# Designing a nanobody against a Halorarius thioredoxin family protein

A bulky tryptophan sits just ahead of the Cys-Gly-Pro-Cys motif in the target, a thioredoxin family protein from Halorarius. No experiment backs the structures or binding outcomes described here; all are predictions.

Target sequence: MTVSLKDFYADWCGPCKTQDPILEELEAEFPDVNFEKVNVDEQQDVANEYQVRSLPTLVVENDDGIVERFVGVTQRDELETALQEAGA

Starting nanobody (VHH): QVQLVESGGGLVQPGGRLRLSCAASGFDTSLYAMQWYRQSPGTERELVAAISASGGFADYGDSVKGRFTISRDNAKTTVYLEMNSLKPEDTATYYCSAGRGNVKYWGRGTQVTVSS

Numbering is sequential along each chain, and residues are the nanobody's unless assigned to the target. Each candidate is compared with the parent, the best design so far. The starting nanobody has no reliably modelled pose.

## S54N/F57D

It would seem that S54N/F57D leaves predicted affinity lower. These CDR2 replacements swap a hydroxyl for an amide and an aromatic ring for a negative charge. Neither version docks convincingly, so contacts cannot explain the drop.

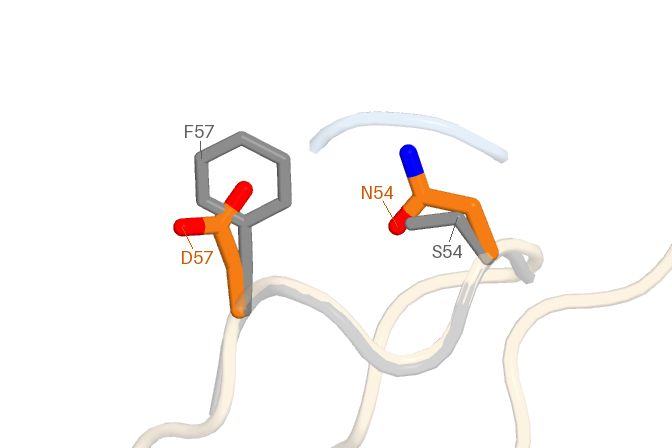
S54N/F57D, with the old binder laid onto the new pose and no target residue (blue in close-ups) near enough to draw; old side chains are gray and new ones orange. Only one of the repeated predictions is pictured each time, with dashes for its possible hydrogen bonds; the text follows the consensus of the predictions, so the two can differ.

## A50I

Engineered into the parent, A50I loosens predicted binding. A methyl group at the start of CDR2 becomes a branched hydrocarbon. The pose remains uncertain, leaving the cause open.

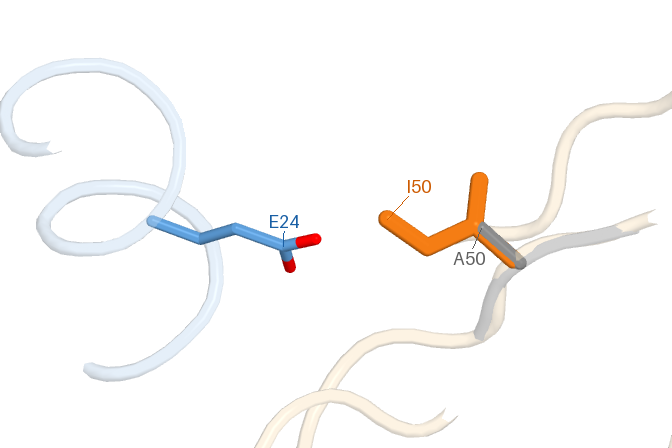
A50I with target Glu24, the old binder laid onto the new pose.

## A53E

A53E weakens predicted affinity. It adds length and a negative charge to CDR2, but there is still no dependable pose in which to judge either.

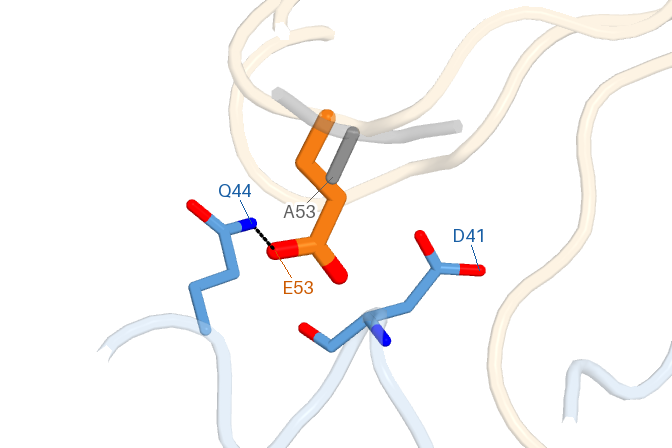
A53E with target Asp41 and Gln44.

## S52L/S54P

S52L/S54P appears to leave computed affinity lower. CDR2 loses two hydroxyls, and proline restricts its backbone. The docking is too uncertain to say whether either matters.

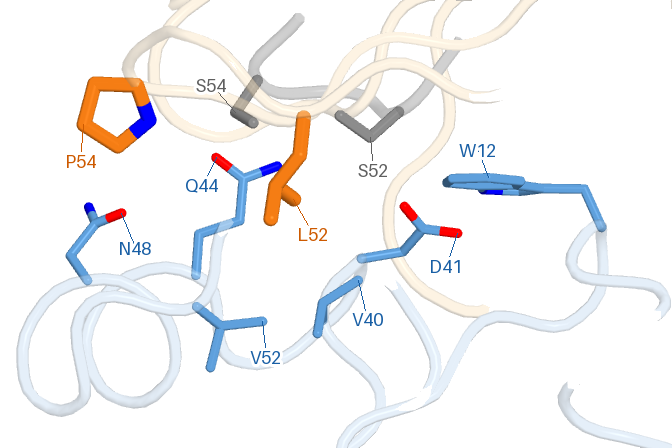
S52L/S54P with target residues including Trp12, Asp41 and Gln44.

## F57Y/D59T

Built into the parent, F57Y/D59T loosens modelled binding. The ring gains a hydroxyl and a nearby charge disappears, without producing a credible pose. The starting nanobody remains the parent.

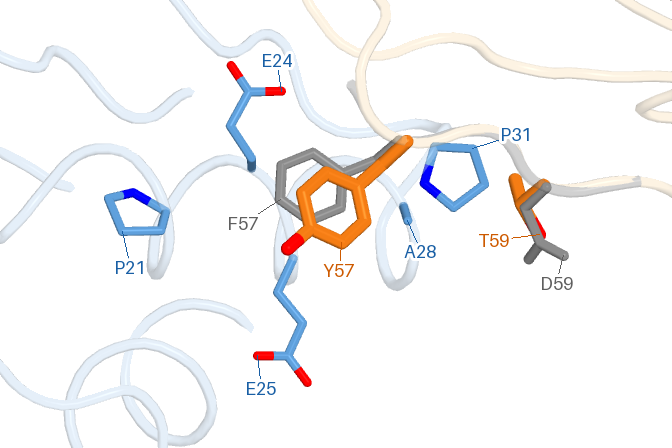
F57Y/D59T with target Pro21, Glu24 and Glu25, the old binder laid onto the new pose.

## G56L

G56L improves predicted affinity and is carried forward. A credible pose now emerges, with CDR2 against the target's loops. Leu56 only grazes target Asn48 and Arg53, so it may help more by limiting the flexibility that glycine allowed than by direct packing.

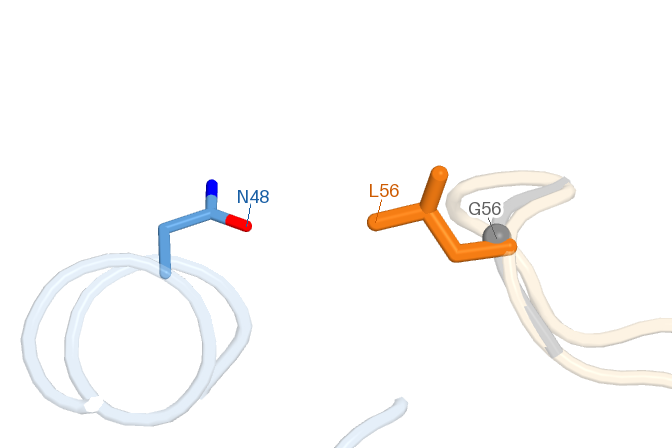
G56L with target Asn48.

## F57V/D59G

It would seem that F57V/D59G leaves predicted affinity much higher, and this becomes the parent. Val57 packs against the same target residues as Phe57 did: Trp12, Val40, Val52, Arg53, Ser54 and Leu55. This largely nonpolar patch suits a hydrocarbon side chain. Asp59 lay against target Trp12, whereas Gly59 hardly reaches it.

The neighbours shift too. Ala58 gains a backbone-to-backbone hydrogen bond with target Arg53, Ser54 packs on target Gln44, and Leu56 on target Asn48. Ser52 and Ala53 lose their packing on target Trp12 and Asp41, respectively. Smaller side chains may let CDR2 seat better, though neither replacement can be credited alone.

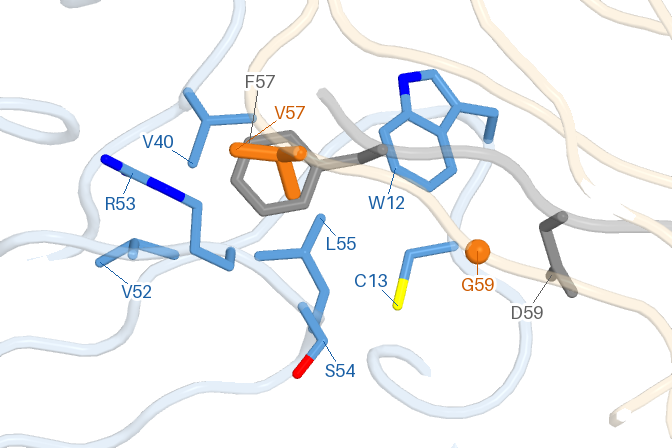
F57V/D59G with target Trp12, Val40 and Val52 through Leu55.

## L56V

Introduced into this parent, L56V loosens predicted binding. Leu56 rests on target Asn48, while the shorter valine rests on target Arg53 instead. Branching close to the backbone may suit this part of CDR2 less well. Leucine stays.

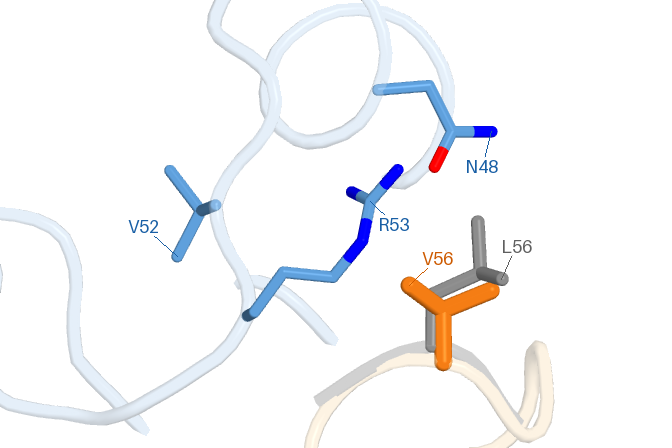
L56V with target Asn48, Val52 and Arg53.

## A58T

A58T improves computed affinity and joins the parent. The backbone hydrogen bond to target Arg53 persists. Gln35 in CDR1 now packs on target Trp12, while Leu56 leaves target Asn48 and lies against target Arg53. Threonine favors an extended backbone and may steady the pairing, since it gains no side-chain contact that would explain the benefit.

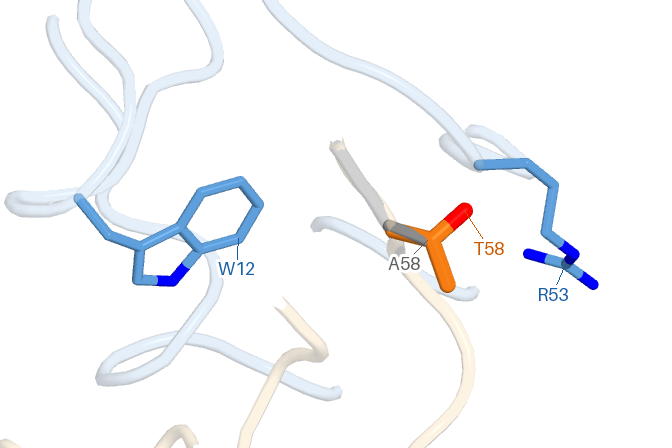
A58T with target Trp12 and Arg53.

## L56Y/T58W

L56Y/T58W appears to leave predicted affinity far lower. In the parent, both positions meet target Arg53, one by packing and one through the backbone. With two large rings flanking Val57, the pose is no longer reliable. Crowding is plausible, but cannot be pinned on either ring.

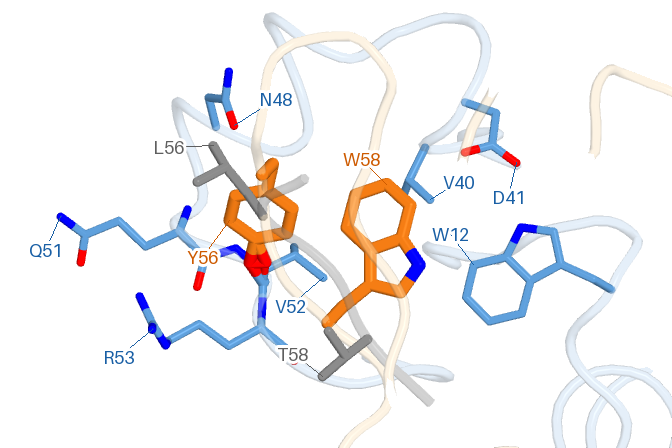
L56Y/T58W with target residues including Trp12, Asn48 and Arg53.

## S52G/T58I

Engineered into the parent, S52G/T58I loosens modelled binding. Ile58 keeps the backbone bond to target Arg53. Ser52 brushed target Trp12, Val40 and Asp41, and glycine brushes only Trp12 and Asp41. Val57 also stops packing on target Ser54. Losing two hydroxyls or freeing the backbone may disturb how the loop sits.

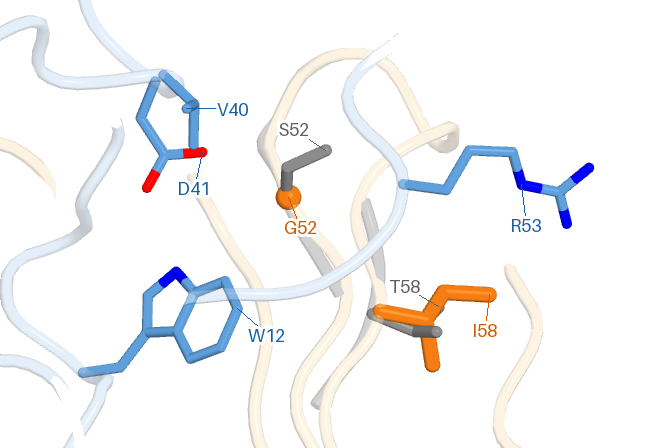
S52G/T58I with target Trp12, Val40, Asp41 and Arg53.

## A53H/V57E

A53H/V57E sharply weakens predicted affinity. The parent's Ala53 makes a backbone hydrogen bond to target Asp41, and Val57 occupies the nonpolar patch. The candidate has no dependable pose. Burying a carboxylate in that patch would probably be costly, though the bulkier histidine could also contribute.

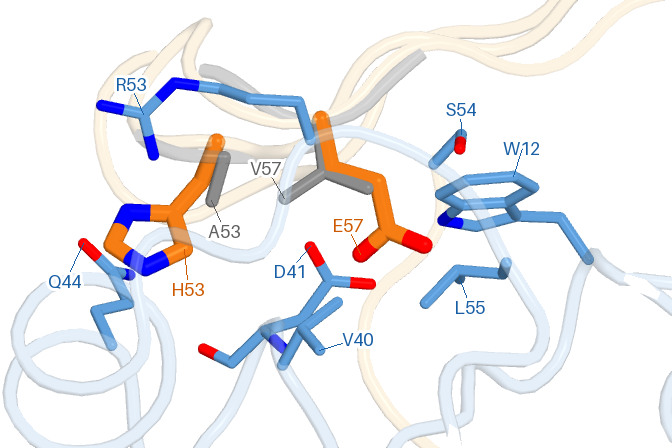
A53H/V57E laid onto the earlier design's pose, with target residues including Trp12, Val40, Asp41 and Leu55.

## Q35F/L56Q

It would seem that Q35F/L56Q leaves computed affinity much lower. Phe35 packs on target Trp12 as glutamine did, so an aromatic partner for the tryptophan is no guarantee of improvement. Gln56 gives up leucine's packing on target Arg53 and only skims target Asn48, Val52 and Arg53. Either replacement could be responsible.

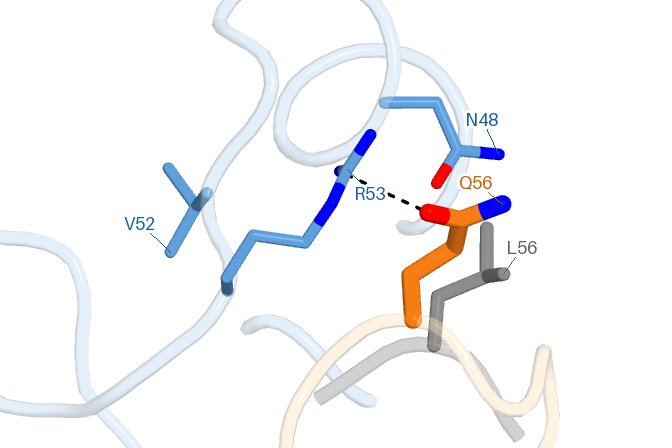
L56Q with target Asn48, Val52 and Arg53.

## S54Q/T58Y

Placed in the parent, S54Q/T58Y greatly loosens predicted binding. Ser54 had packed on target Gln44 and Thr58 had paired with the backbone of target Arg53, but the candidate cannot be docked with confidence. Both side chains grow, and this is another loss involving a ring at position 58, again with a second replacement present.

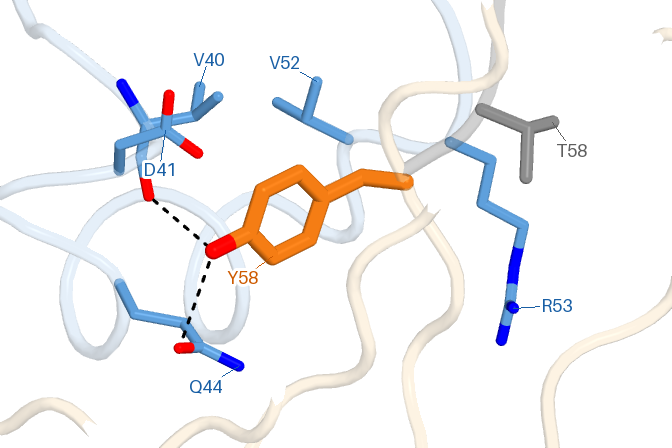
T58Y with target Val40, Asp41, Gln44, Val52 and Arg53.

## Q35V/S54R

Q35V/S54R markedly weakens modelled affinity. Val35 still packs on target Trp12. Arg54 keeps serine's packing on target Gln44, and adds a backbone hydrogen bond to it and a salt bridge with target Asp45. Leu47 gains packing on target Trp12, and Leu56 on target Asn48. These richer contacts do not explain the loss, although exposed salt bridges often repay little of the cost of shedding water.

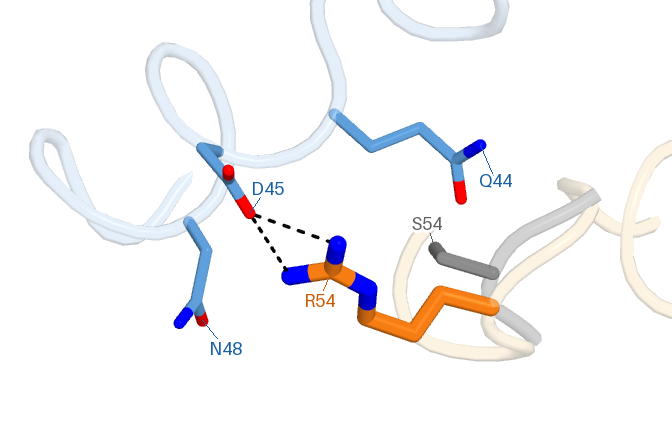
S54R with target Gln44, Asp45 and Asn48.

## L56V

On the parent that now carries Thr58, L56V appears to leave predicted affinity lower. Leucine packs on target Arg53, whereas valine only grazes target Asn48, Val52 and Arg53. Valine thus trails leucine in both backgrounds, perhaps through its shorter reach or its branching.

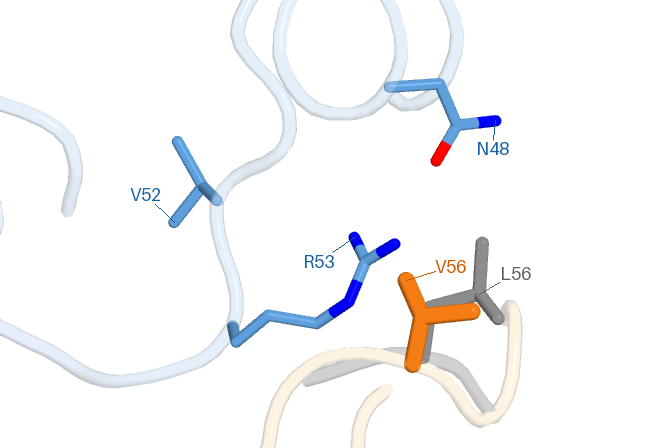
L56V with target Asn48, Val52 and Arg53.

## T29S/A53T

Engineered into the parent, T29S/A53T tightens predicted binding, and both replacements are kept. Position 29 in CDR1 has no stable target contact before or after. Thr53 retains alanine's backbone hydrogen bond to target Asp41, and adds packing on that residue and a hydrogen bond to target Gln44. A small, neutral hydroxyl side chain suits this polar edge. The contacts point to Thr53, although it is not tested alone.

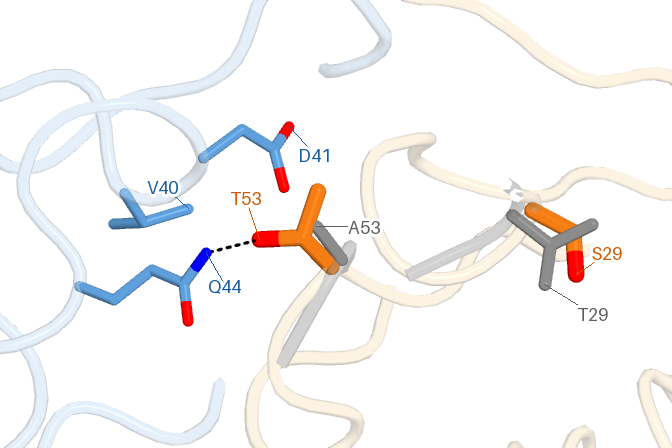
T29S/A53T with target Val40, Asp41 and Gln44.

## A33M

A33M greatly weakens predicted affinity and is not kept. Ala33 in CDR1 lightly touches target Trp12 and Asp41. Methionine packs on target Trp12, but Gln35 loses its own contact with that ring. The longer side chain may disrupt an arrangement that already fits.

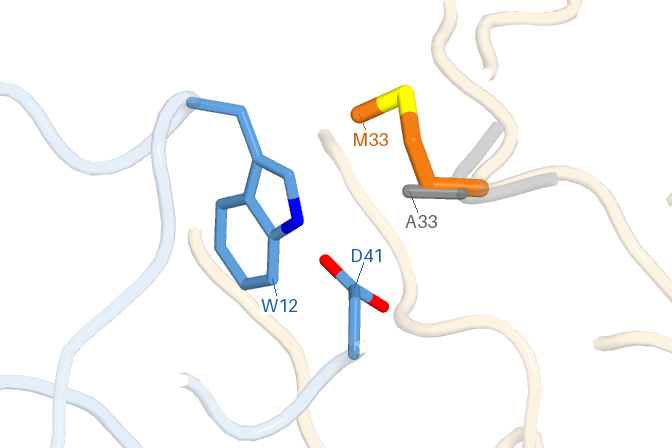
A33M with target Trp12 and Asp41.

## The resulting design

The best design carries T29S/A53T/G56L/F57V/A58T/D59G. It is predicted to bind far better than the starting nanobody, with a confidently modelled interface.

Final sequence: QVQLVESGGGLVQPGGRLRLSCAASGFDSSLYAMQWYRQSPGTERELVAAISTSGLVTGYGDSVKGRFTISRDNAKTTVYLEMNSLKPEDTATYYCSAGRGNVKYWGRGTQVTVSS

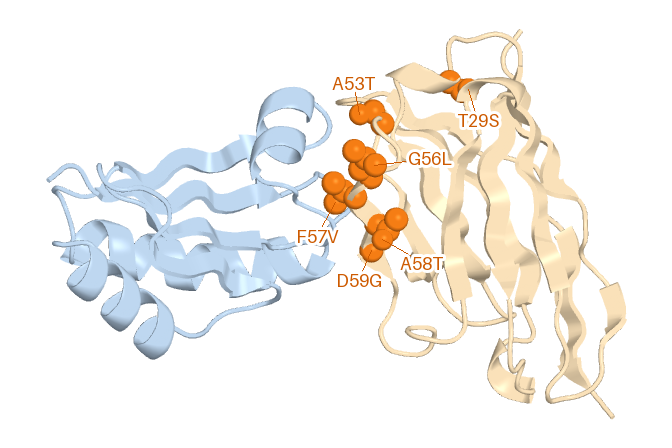
The final complex, with the target pale blue, the binder pale orange and side chains that differ from the start as orange spheres.

## What this target wants from a binder

The predictions favor an interface carried mainly by CDR2. At its centre, a compact hydrophobic Val57 meets target Trp12, Val40 and the loop from Val52 to Leu55, with glycine nearby at position 59. Thr58 pairs with the backbone of target Arg53, and Leu56, which outperforms both glycine and valine, packs against the same residue.

At the polar edge, the models favor small, neutral side chains: Thr53 against target Asp41 and Gln44, and Ser54 against target Gln44. Gln35 and Ala50 pack on target Trp12, and Ala33 is best left small.

The predictions disfavor extra bulk at positions 33 and 50 and glutamate at 53, though the last two are tested only without a reliable pose. Acidic residues at 57, rings at 56 or 58, and replacements of Gln35, Ser52 or Ser54 also fare poorly, but only in pairs, so their individual costs are uncertain. Added contacts alone do not ensure better predicted binding, and side chains that preserve the seating of CDR2 appear the safer choice.